# Fitting a helical binder to a Myb-like domain

How does a small protein cover a surface where aromatic rings lie among charged side chains? It has to shelter the rings from water while leaving each charge either solvated or paired. That is the problem posed by this site on a Myb-like domain-containing protein from Clostridium. Every structure and binding effect described here comes from computer prediction, and none has been measured.

The target sequence: MAHEIKYNKRGRMEYNPDFHARQDQPWTKEDDDYLMYFYKYDGLKMLSYALEKTEAAICARYHKLKARGYKSKWLK

The starting binder, 87 residues long: SRARELVRRWFEPDITPAEQRAVLEELAREAEKLTREIEREHREAEASGSPTAMEDVQAKKAFLTMLYRLANRSGANLEFPEVLANQ

This is the structural model for those sequences.
């Protein structure tokens, strides 16, 4: 069953299981590597679609990893 | 989905080189299948004018972009399809 898409005041999609299927799953090493490499090239919306987590989750994870000095292992 | 499962298998710590090659080939075929589905669904979304249908198309394009990026990181050297170039 398709879920109705709703947006908050910022225009970010509210939690929707059809788009955010991995919202309650742990961040894998592969997710972190992808996020930290492509954050500067993609926006929150594109990363949210690719990783199947809300834009808020993407934003929070990025800043947490950046504060730790995380280095992505993606090819340079 | 099947593509997501293939990505998971790719990163399993005990995968052999032969298994990696088989997964990569299957990923490439799945990516081509998804490309054709996105092309069709994009045309249908434009025709209907439905913002919800267009959001769905954008999500699939983002996922497909990730699949090509992952395959190319693994040495596949695939060209991104034209449907992704107009994002």
């Amino acid at each position: 069953m398709a879920h109705e898409i709703k947006y908050n005041k910022r225009g970010r999609m509210e939690y929707n299981p059809d788009f955010h299927a991995r919202q309650d799953q742990p961040w894998t090493k592969e997710d972190d590597d992808y996020l930290m490499y492509f954050y500067k090239y993609d926006g929150l919306k594109m990363l949210s679609y690719a990783l199947e987590k809300t834009e808020a989750a993407i934003c929070a994870r990025y800043h947490k990893l950046k504060a730790r000095g995380y280095k992505s292992k993606w090819l340079k | 989905s099947r593509a997501r499962e293939l990505v998971r298998r790719w990163f399993e710590p005990d995968i052999t080189p032969a298994e990696q090659r088989a997964v990569l080939e299957e990923l490439a075929r799945e990516a081509e299948k998804l490309t054709r589905e996105i092309e069709r669904e994009h045309r249908e979304a434009e025709a209907s004018g439905s913002p919800t249908a267009m959001e769905d198309v954008q999500a699939k394009k983002a996922f497909l972009t990730m699949l090509y990026r992952l395959a190319n990181r693994s040495g596949a050297n695939l060209e991104f399809p034209e449907v992704l170039a107009n994002q």

The binder meets the target with its first and third helices. Edits always refer to binder residues, and each variant is built from and compared with the running best, initially the starting design.

## 1. A59->G

Q: Is the A59->G variant predicted to bind worse than the running best?

A: Yes, it is worse. Binder A59, in helix 3, rests against target F19 and Y49, and with glycine there is no reliable bound structure. Losing the methyl group probably costs both packing and helix stability.

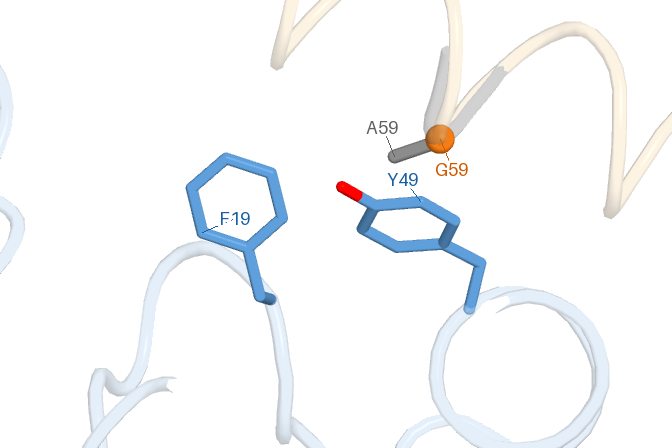
A59->G, with the old side chain in gray, the new in orange, and target F19 and Y49 in blue. Here and below, any dashes link polar atoms that lie close in one sampled model; the text goes by what most predictions agree on, which may be fewer bonds.

## 2. Q58->D

Q: Which word fits the predicted binding of Q58->D, stronger or weaker?

A: Weaker. Binder Q58, in helix 3, only grazes target Y49, and the variant cannot be placed with confidence. So faint a contact explains little, though aspartate's low helix propensity may contribute.

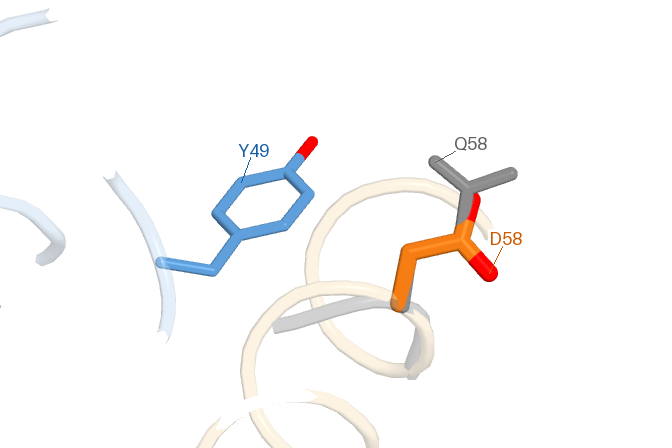
Q58->D beside target Y49, overlaid on the earlier pose.

## 3. E55->D + D56->P + A62->S

Q: Is E55->D + D56->P + A62->S a help, a hindrance or neither for modelled binding?

A: A large hindrance, leaving no dependable complex. In helix 3, binder E55 contacts target I5, Y7, M13 and F19 and hydrogen-bonds to Y7 and Y49. Binder D56 brushes target F19, while binder A62 meets target M46 and Y49. Proline may disrupt the helix, but the edits' effects cannot be separated.

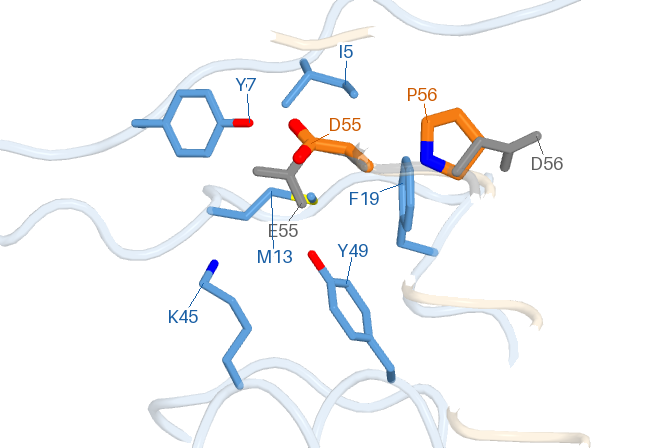
E55->D + D56->P overlaid on the earlier pose, near target I5, Y7, F19 and Y49.

## 4. A59->L

Q: Does A59->L strengthen predicted binding?

A: No, it gets far weaker, and the binder's placement becomes uncertain. Leucine probably overfills the space beside target F19 and Y49. Since glycine also loses, this position seems to need something close to alanine's size.

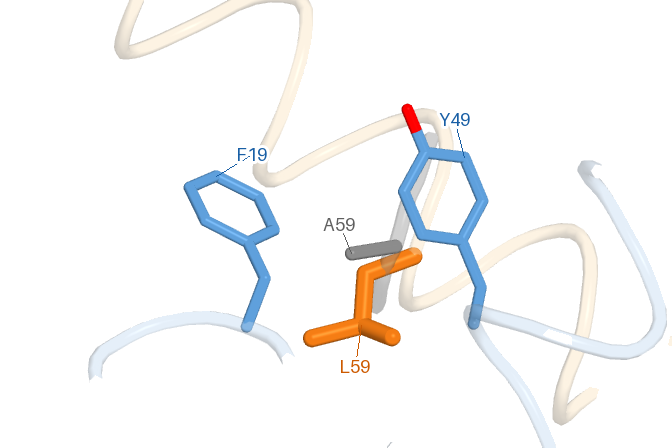
A59->L beside target F19 and Y49.

## 5. Q58->I + M66->I + R69->W

Q: Does Q58->I + M66->I + R69->W bring stronger computed binding than the running best?

A: No, it weakens greatly, and no trustworthy pose emerges. Further along helix 3 from the peripheral Q58, binder M66 lies against target Y34 and A50. Binder R69 contacts target Y34, F38 and W74, hydrogen-bonds to Y34 and forms a salt bridge with D42. Tryptophan cannot supply that charge, which is one possible cause.

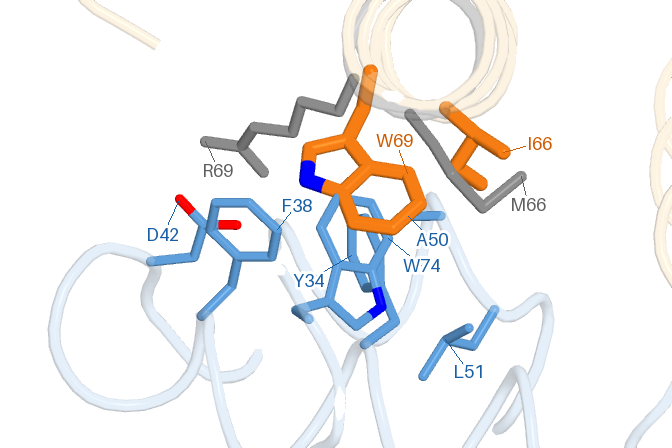
M66->I + R69->W overlaid on the earlier pose, near target Y34, F38, D42 and A50.

## 6. T52->Y + R69->A + L70->E

Q: Is T52->Y + R69->A + L70->E expected to bind worse than the running best?

A: Yes, far worse, with the bound arrangement unresolved. Binder T52 touches target I5, and binder L70 touches target W74. These helix 3 edits add bulk at the first contact, put a charge at the second and remove binder R69's salt bridge. Any of them could be costly.

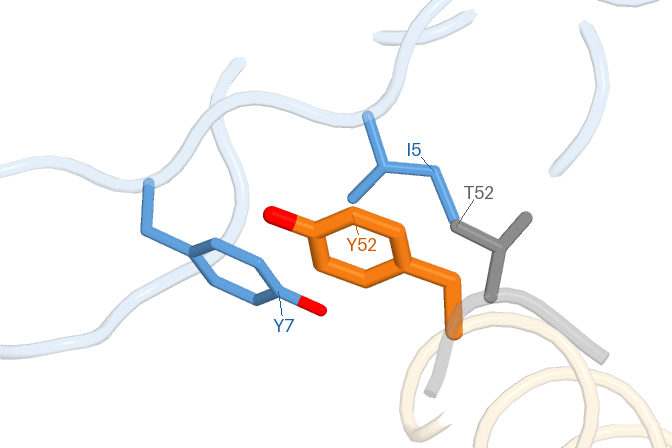
T52->Y overlaid on the earlier pose, near target I5 and Y7.

## 7. D56->L

Q: Stronger or weaker: what is the prediction for D56->L?

A: Far stronger. Where aspartate hardly reaches target F19, leucine settles against the ring. The gain plausibly comes from covering that ring and removing a negative charge near target D18, and it arrives even though binder E55 loses its hydrogen bond to target Y7. This variant becomes the running best.

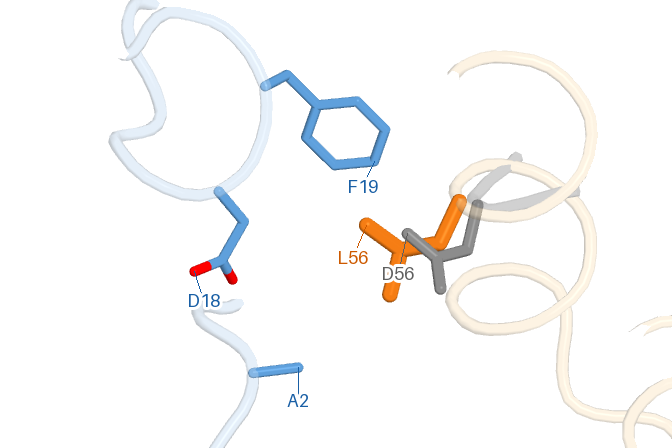
D56->L beside target A2, D18 and F19.

## 8. R8->A + L70->I + R73->M

Q: What is your verdict on R8->A + L70->I + R73->M: help, hindrance or neither?

A: Neither, really, for predicted binding. Binder position 8, in helix 1, has no lasting contact either way. Binder position 70 shifts from target W74 to Y34. Nearby, binder M73 keeps target W74 and adds Y37 and F38, but gives up arginine's hydrogen bonds to the backbone of target K73 and K76. Binder F11 gains target K73, while binder R69 loses target W74. Gains and losses may cancel, and the edits are not kept.

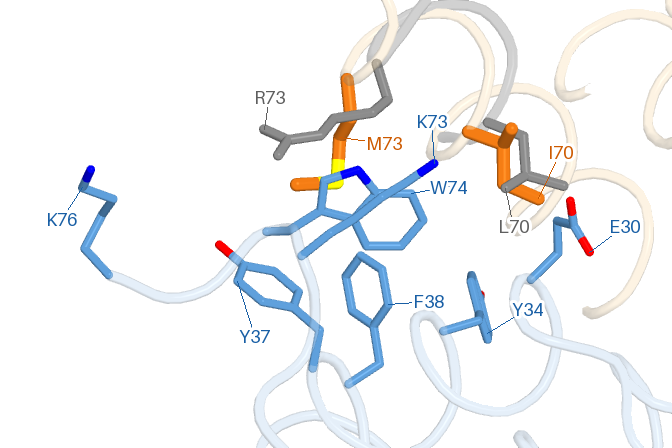
L70->I + R73->M among target Y34, Y37, F38 and W74.

## 9. R8->A

Q: Does R8->A alone strengthen modelled binding?

A: No, it stays about the same. Neither side chain engages the target steadily in this design, so there seems little to gain or lose. The running best keeps R8.

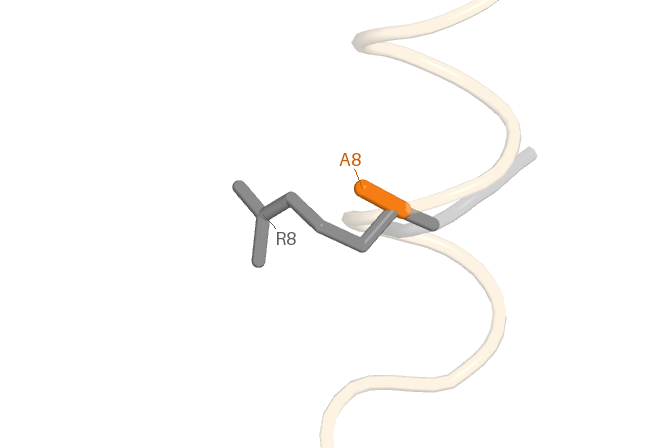
R8->A, with no target residue near enough to draw.

## 10. A62->L

Q: Does A62->L lead to stronger predicted binding than the running best?

A: No, it weakens sharply, and no convincing complex forms. Binder A62 tucks its methyl group against target M46 and Y49. Leucine suits those neighbours chemically, so the likely difficulty is lack of room.

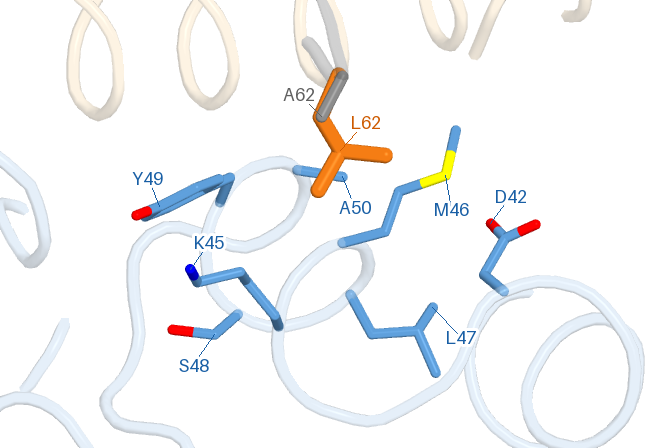
A62->L overlaid on the earlier pose, near target K45, M46 and Y49.

## 11. E55->H + L56->F + A62->L

Q: Is E55->H + L56->F + A62->L computed to bind worse than the running best?

A: Yes, far worse, with no reliable placement. In the running best, binder E55 pairs with target K45 and hydrogen-bonds to Y49, while binder L56 covers target F19. A62->L alone produces a large loss, so we learn little about the other two edits.

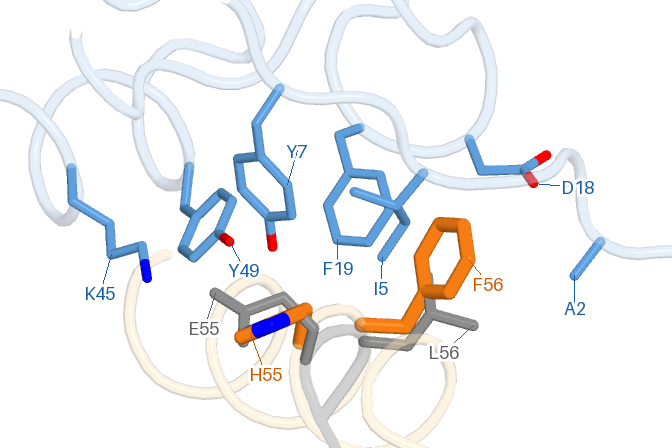
E55->H + L56->F overlaid on the earlier pose, near target F19, K45 and Y49.

## 12. H42->Q + L56->K + R73->M

Q: Pick a word for the expected binding of H42->Q + L56->K + R73->M: stronger or weaker?

A: Neither; it is about equal, and the running best stands. Binder position 42, in helix 2, makes no steady contact. Binder K56 still meets target F19, perhaps using its hydrocarbon stem as a substitute for leucine. Binder M73 holds target W74 without arginine's hydrogen bonds, and binder R69 loses touch with that ring.

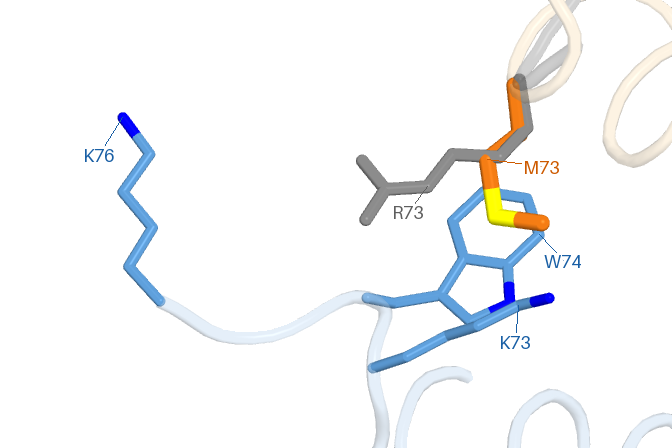
R73->M beside target K73, W74 and K76.

## 13. W10->L + L70->I + R73->M

Q: Would you call W10->L + L70->I + R73->M a help, a hindrance or neither?

A: A large help to predicted binding, and all three edits join the running best. Binder I70 now spans target Y34 as well as W74. Binder M73 trades arginine's hydrogen bonds for wider contact across target Y37, F38 and W74, while binder R69 again loses target W74. In helix 1, binder L10 just brushes target K73, where tryptophan had no steady partner. Binder V7 and R8 gain target E30, and binder F11 gains target D33.

Variant 8 shares both helix 3 edits without improving, but it keeps binder W10 and lacks R8. Perhaps the smaller leucine lets helix 1 settle closer, although W10->L is never tested alone.

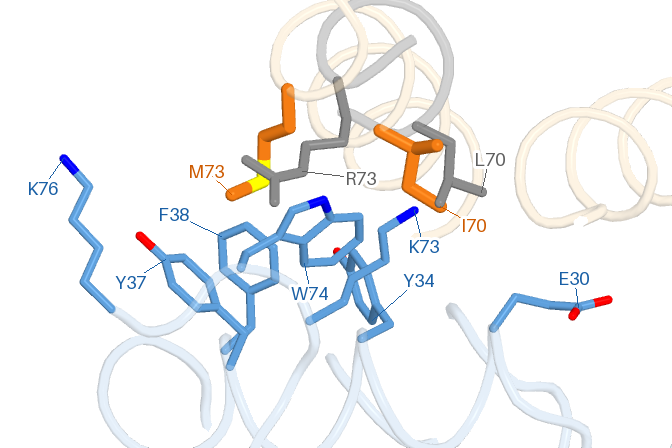
L70->I + R73->M with target Y34, Y37, F38 and W74.

## 14. R4->N + M66->V + R69->V

Q: Does R4->N + M66->V + R69->V strengthen computed binding?

A: No, it gets much weaker, and the pose is left in doubt. Binder R4, in helix 1, pairs with target E52 and hydrogen-bonds to the backbone of target A50, despite lying against the like-charged target R22. The edits remove this salt bridge and binder R69's, and shorten the side chain facing target Y34 and A50. Their separate costs are unknown.

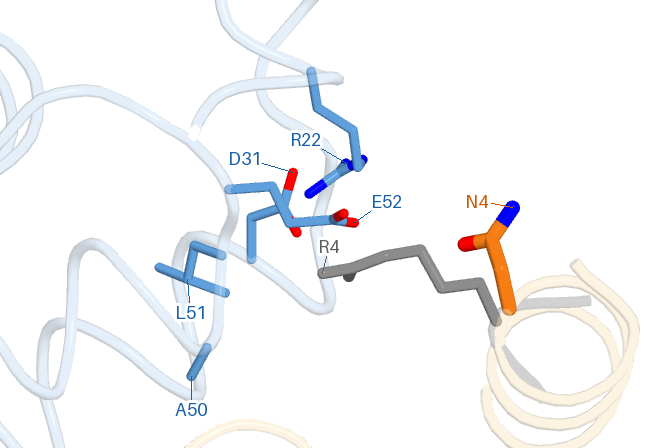
R4->N overlaid on the earlier pose, near target R22, A50 and E52.

## 15. T52->I

Q: Does T52->I bring about stronger modelled binding?

A: No, it roughly matches the running best and is not kept. Isoleucine touches target I5 just as threonine does, suggesting that the hydroxyl group matters little here.

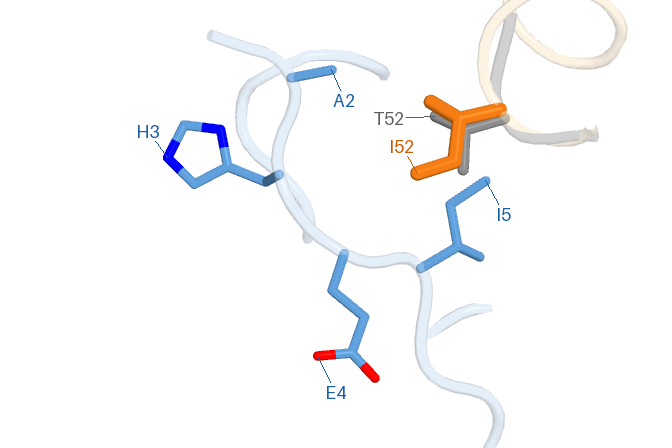
T52->I beside target A2, H3, E4 and I5.

## 16. E55->L

Q: Is E55->L predicted to bind worse than the running best?

A: No, it is about equivalent. Leucine keeps target F19 but loses I5, the salt bridge to K45 and the contacts with Y49, including the hydrogen bond. Those polar bonds may only just repay the cost of stripping water from glutamate. The running best retains E55.

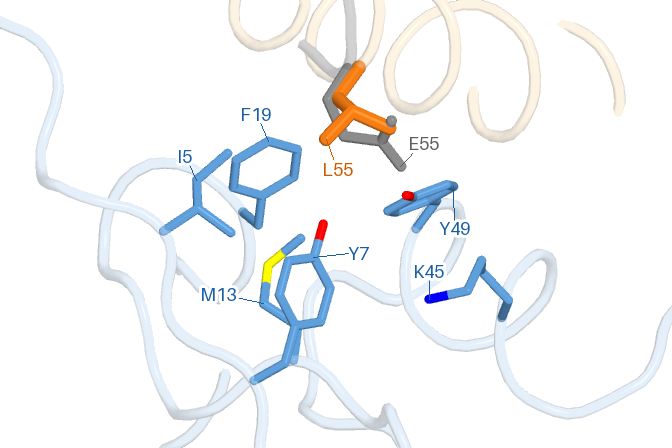
E55->L among target I5, F19, K45 and Y49.

## 17. R8->A + M54->K + L56->K

Q: Is computed binding stronger or weaker with R8->A + M54->K + L56->K?

A: Neither; it is about equal, so nothing is carried forward. Binder A8 scarcely reaches arginine's partner, target E30, and binder position 54, in helix 3, makes no lasting contact. Binder K56 keeps leucine's contacts with target D18 and F19 and adds a salt bridge to D18, with no net gain for the trio.

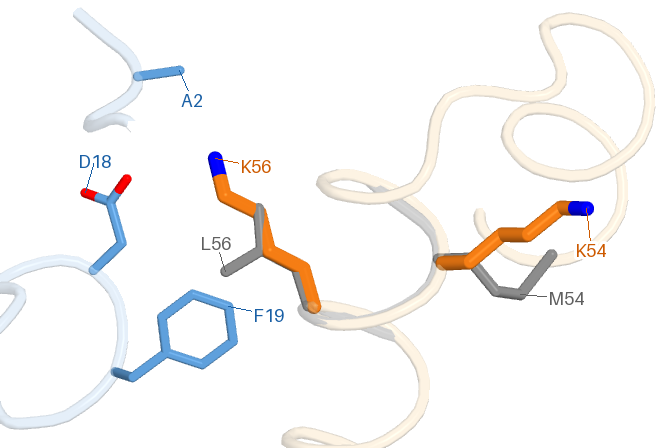
M54->K + L56->K with target A2, D18 and F19.

## 18. R8->A + M66->Y + S74->F

Q: Your verdict on R8->A + M66->Y + S74->F: help, hindrance or neither?

A: Neither for predicted binding, and the running best stays. Binder Y66 keeps target Y34 and A50 and adds L51. Binder F74, in helix 3, skims target K73 and W74, where serine has no steady contact, while binder A8 mostly lets go of target E30. There appears to be room for a ring at binder position 66.

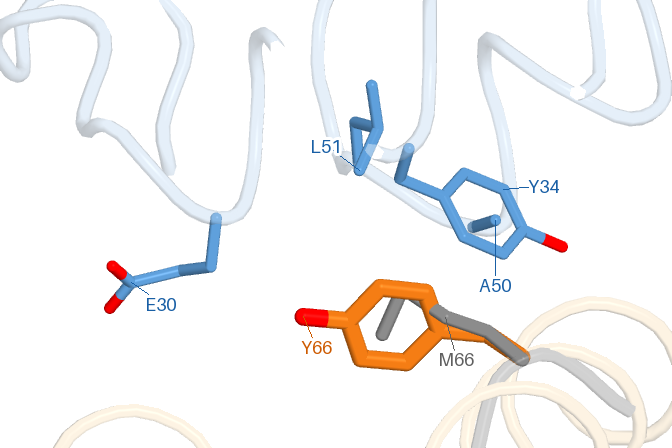
M66->Y among target E30, Y34, A50 and L51.

## 19. T52->Q

Q: Does T52->Q strengthen expected binding?

A: No, it stays about the same, and threonine remains. Glutamine preserves the contact with target I5, while binder L56 slips away from target D18. This end of helix 3 seems tolerant of both polar and nonpolar side chains.

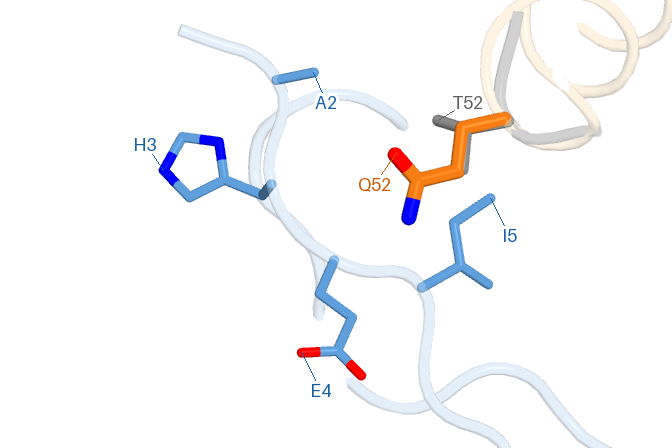
T52->Q beside target A2, H3, E4 and I5.

## What this target wants

The best design overall is variant 13, which carries W10->L + D56->L + L70->I + R73->M and is predicted to bind far better than the start, with a confidently modelled interface.

Its sequence: SRARELVRRLFEPDITPAEQRAVLEELAREAEKLTREIEREHREAEASGSPTAMELVQAKKAFLTMLYRIANMSGANLEFPEVLANQ

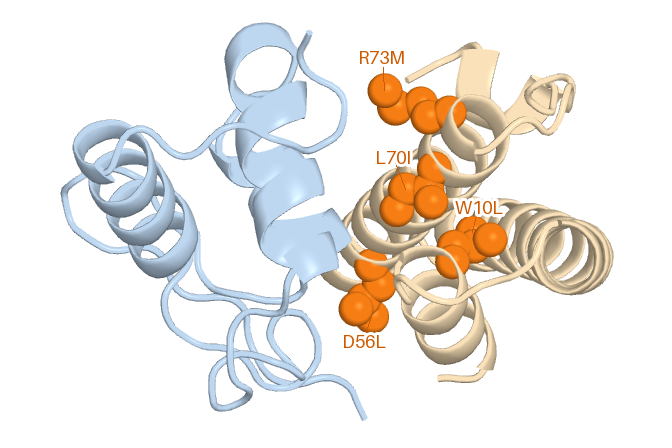
The final complex, with the target pale blue, the binder pale orange and side chains changed from the start as orange spheres.

The predictions favor a third helix matched to the space available. Binder positions 59 and 62 suit alanine, close against target Y49. Binder position 56 prefers leucine to aspartate over target F19, with lysine tolerated in the combinations tried. Nonpolar M66, I70 and M73 on the binder cover the target's Y34, Y37, F38 and W74, though the edits at 70 and 73 show a gain only alongside W10->L, when binder V7, R8 and F11 also engage target E30 and D33 more fully.

The predictions also favor keeping binder R4 and R69 opposite target E52 and D42, respectively, although that evidence comes from combined edits. Binder positions 52 and 55 allow more freedom. The choices to avoid in the binder are glycine at 59, leucine at 59 or 62, aspartate at 56 or 58 and, probably, proline within helix 3.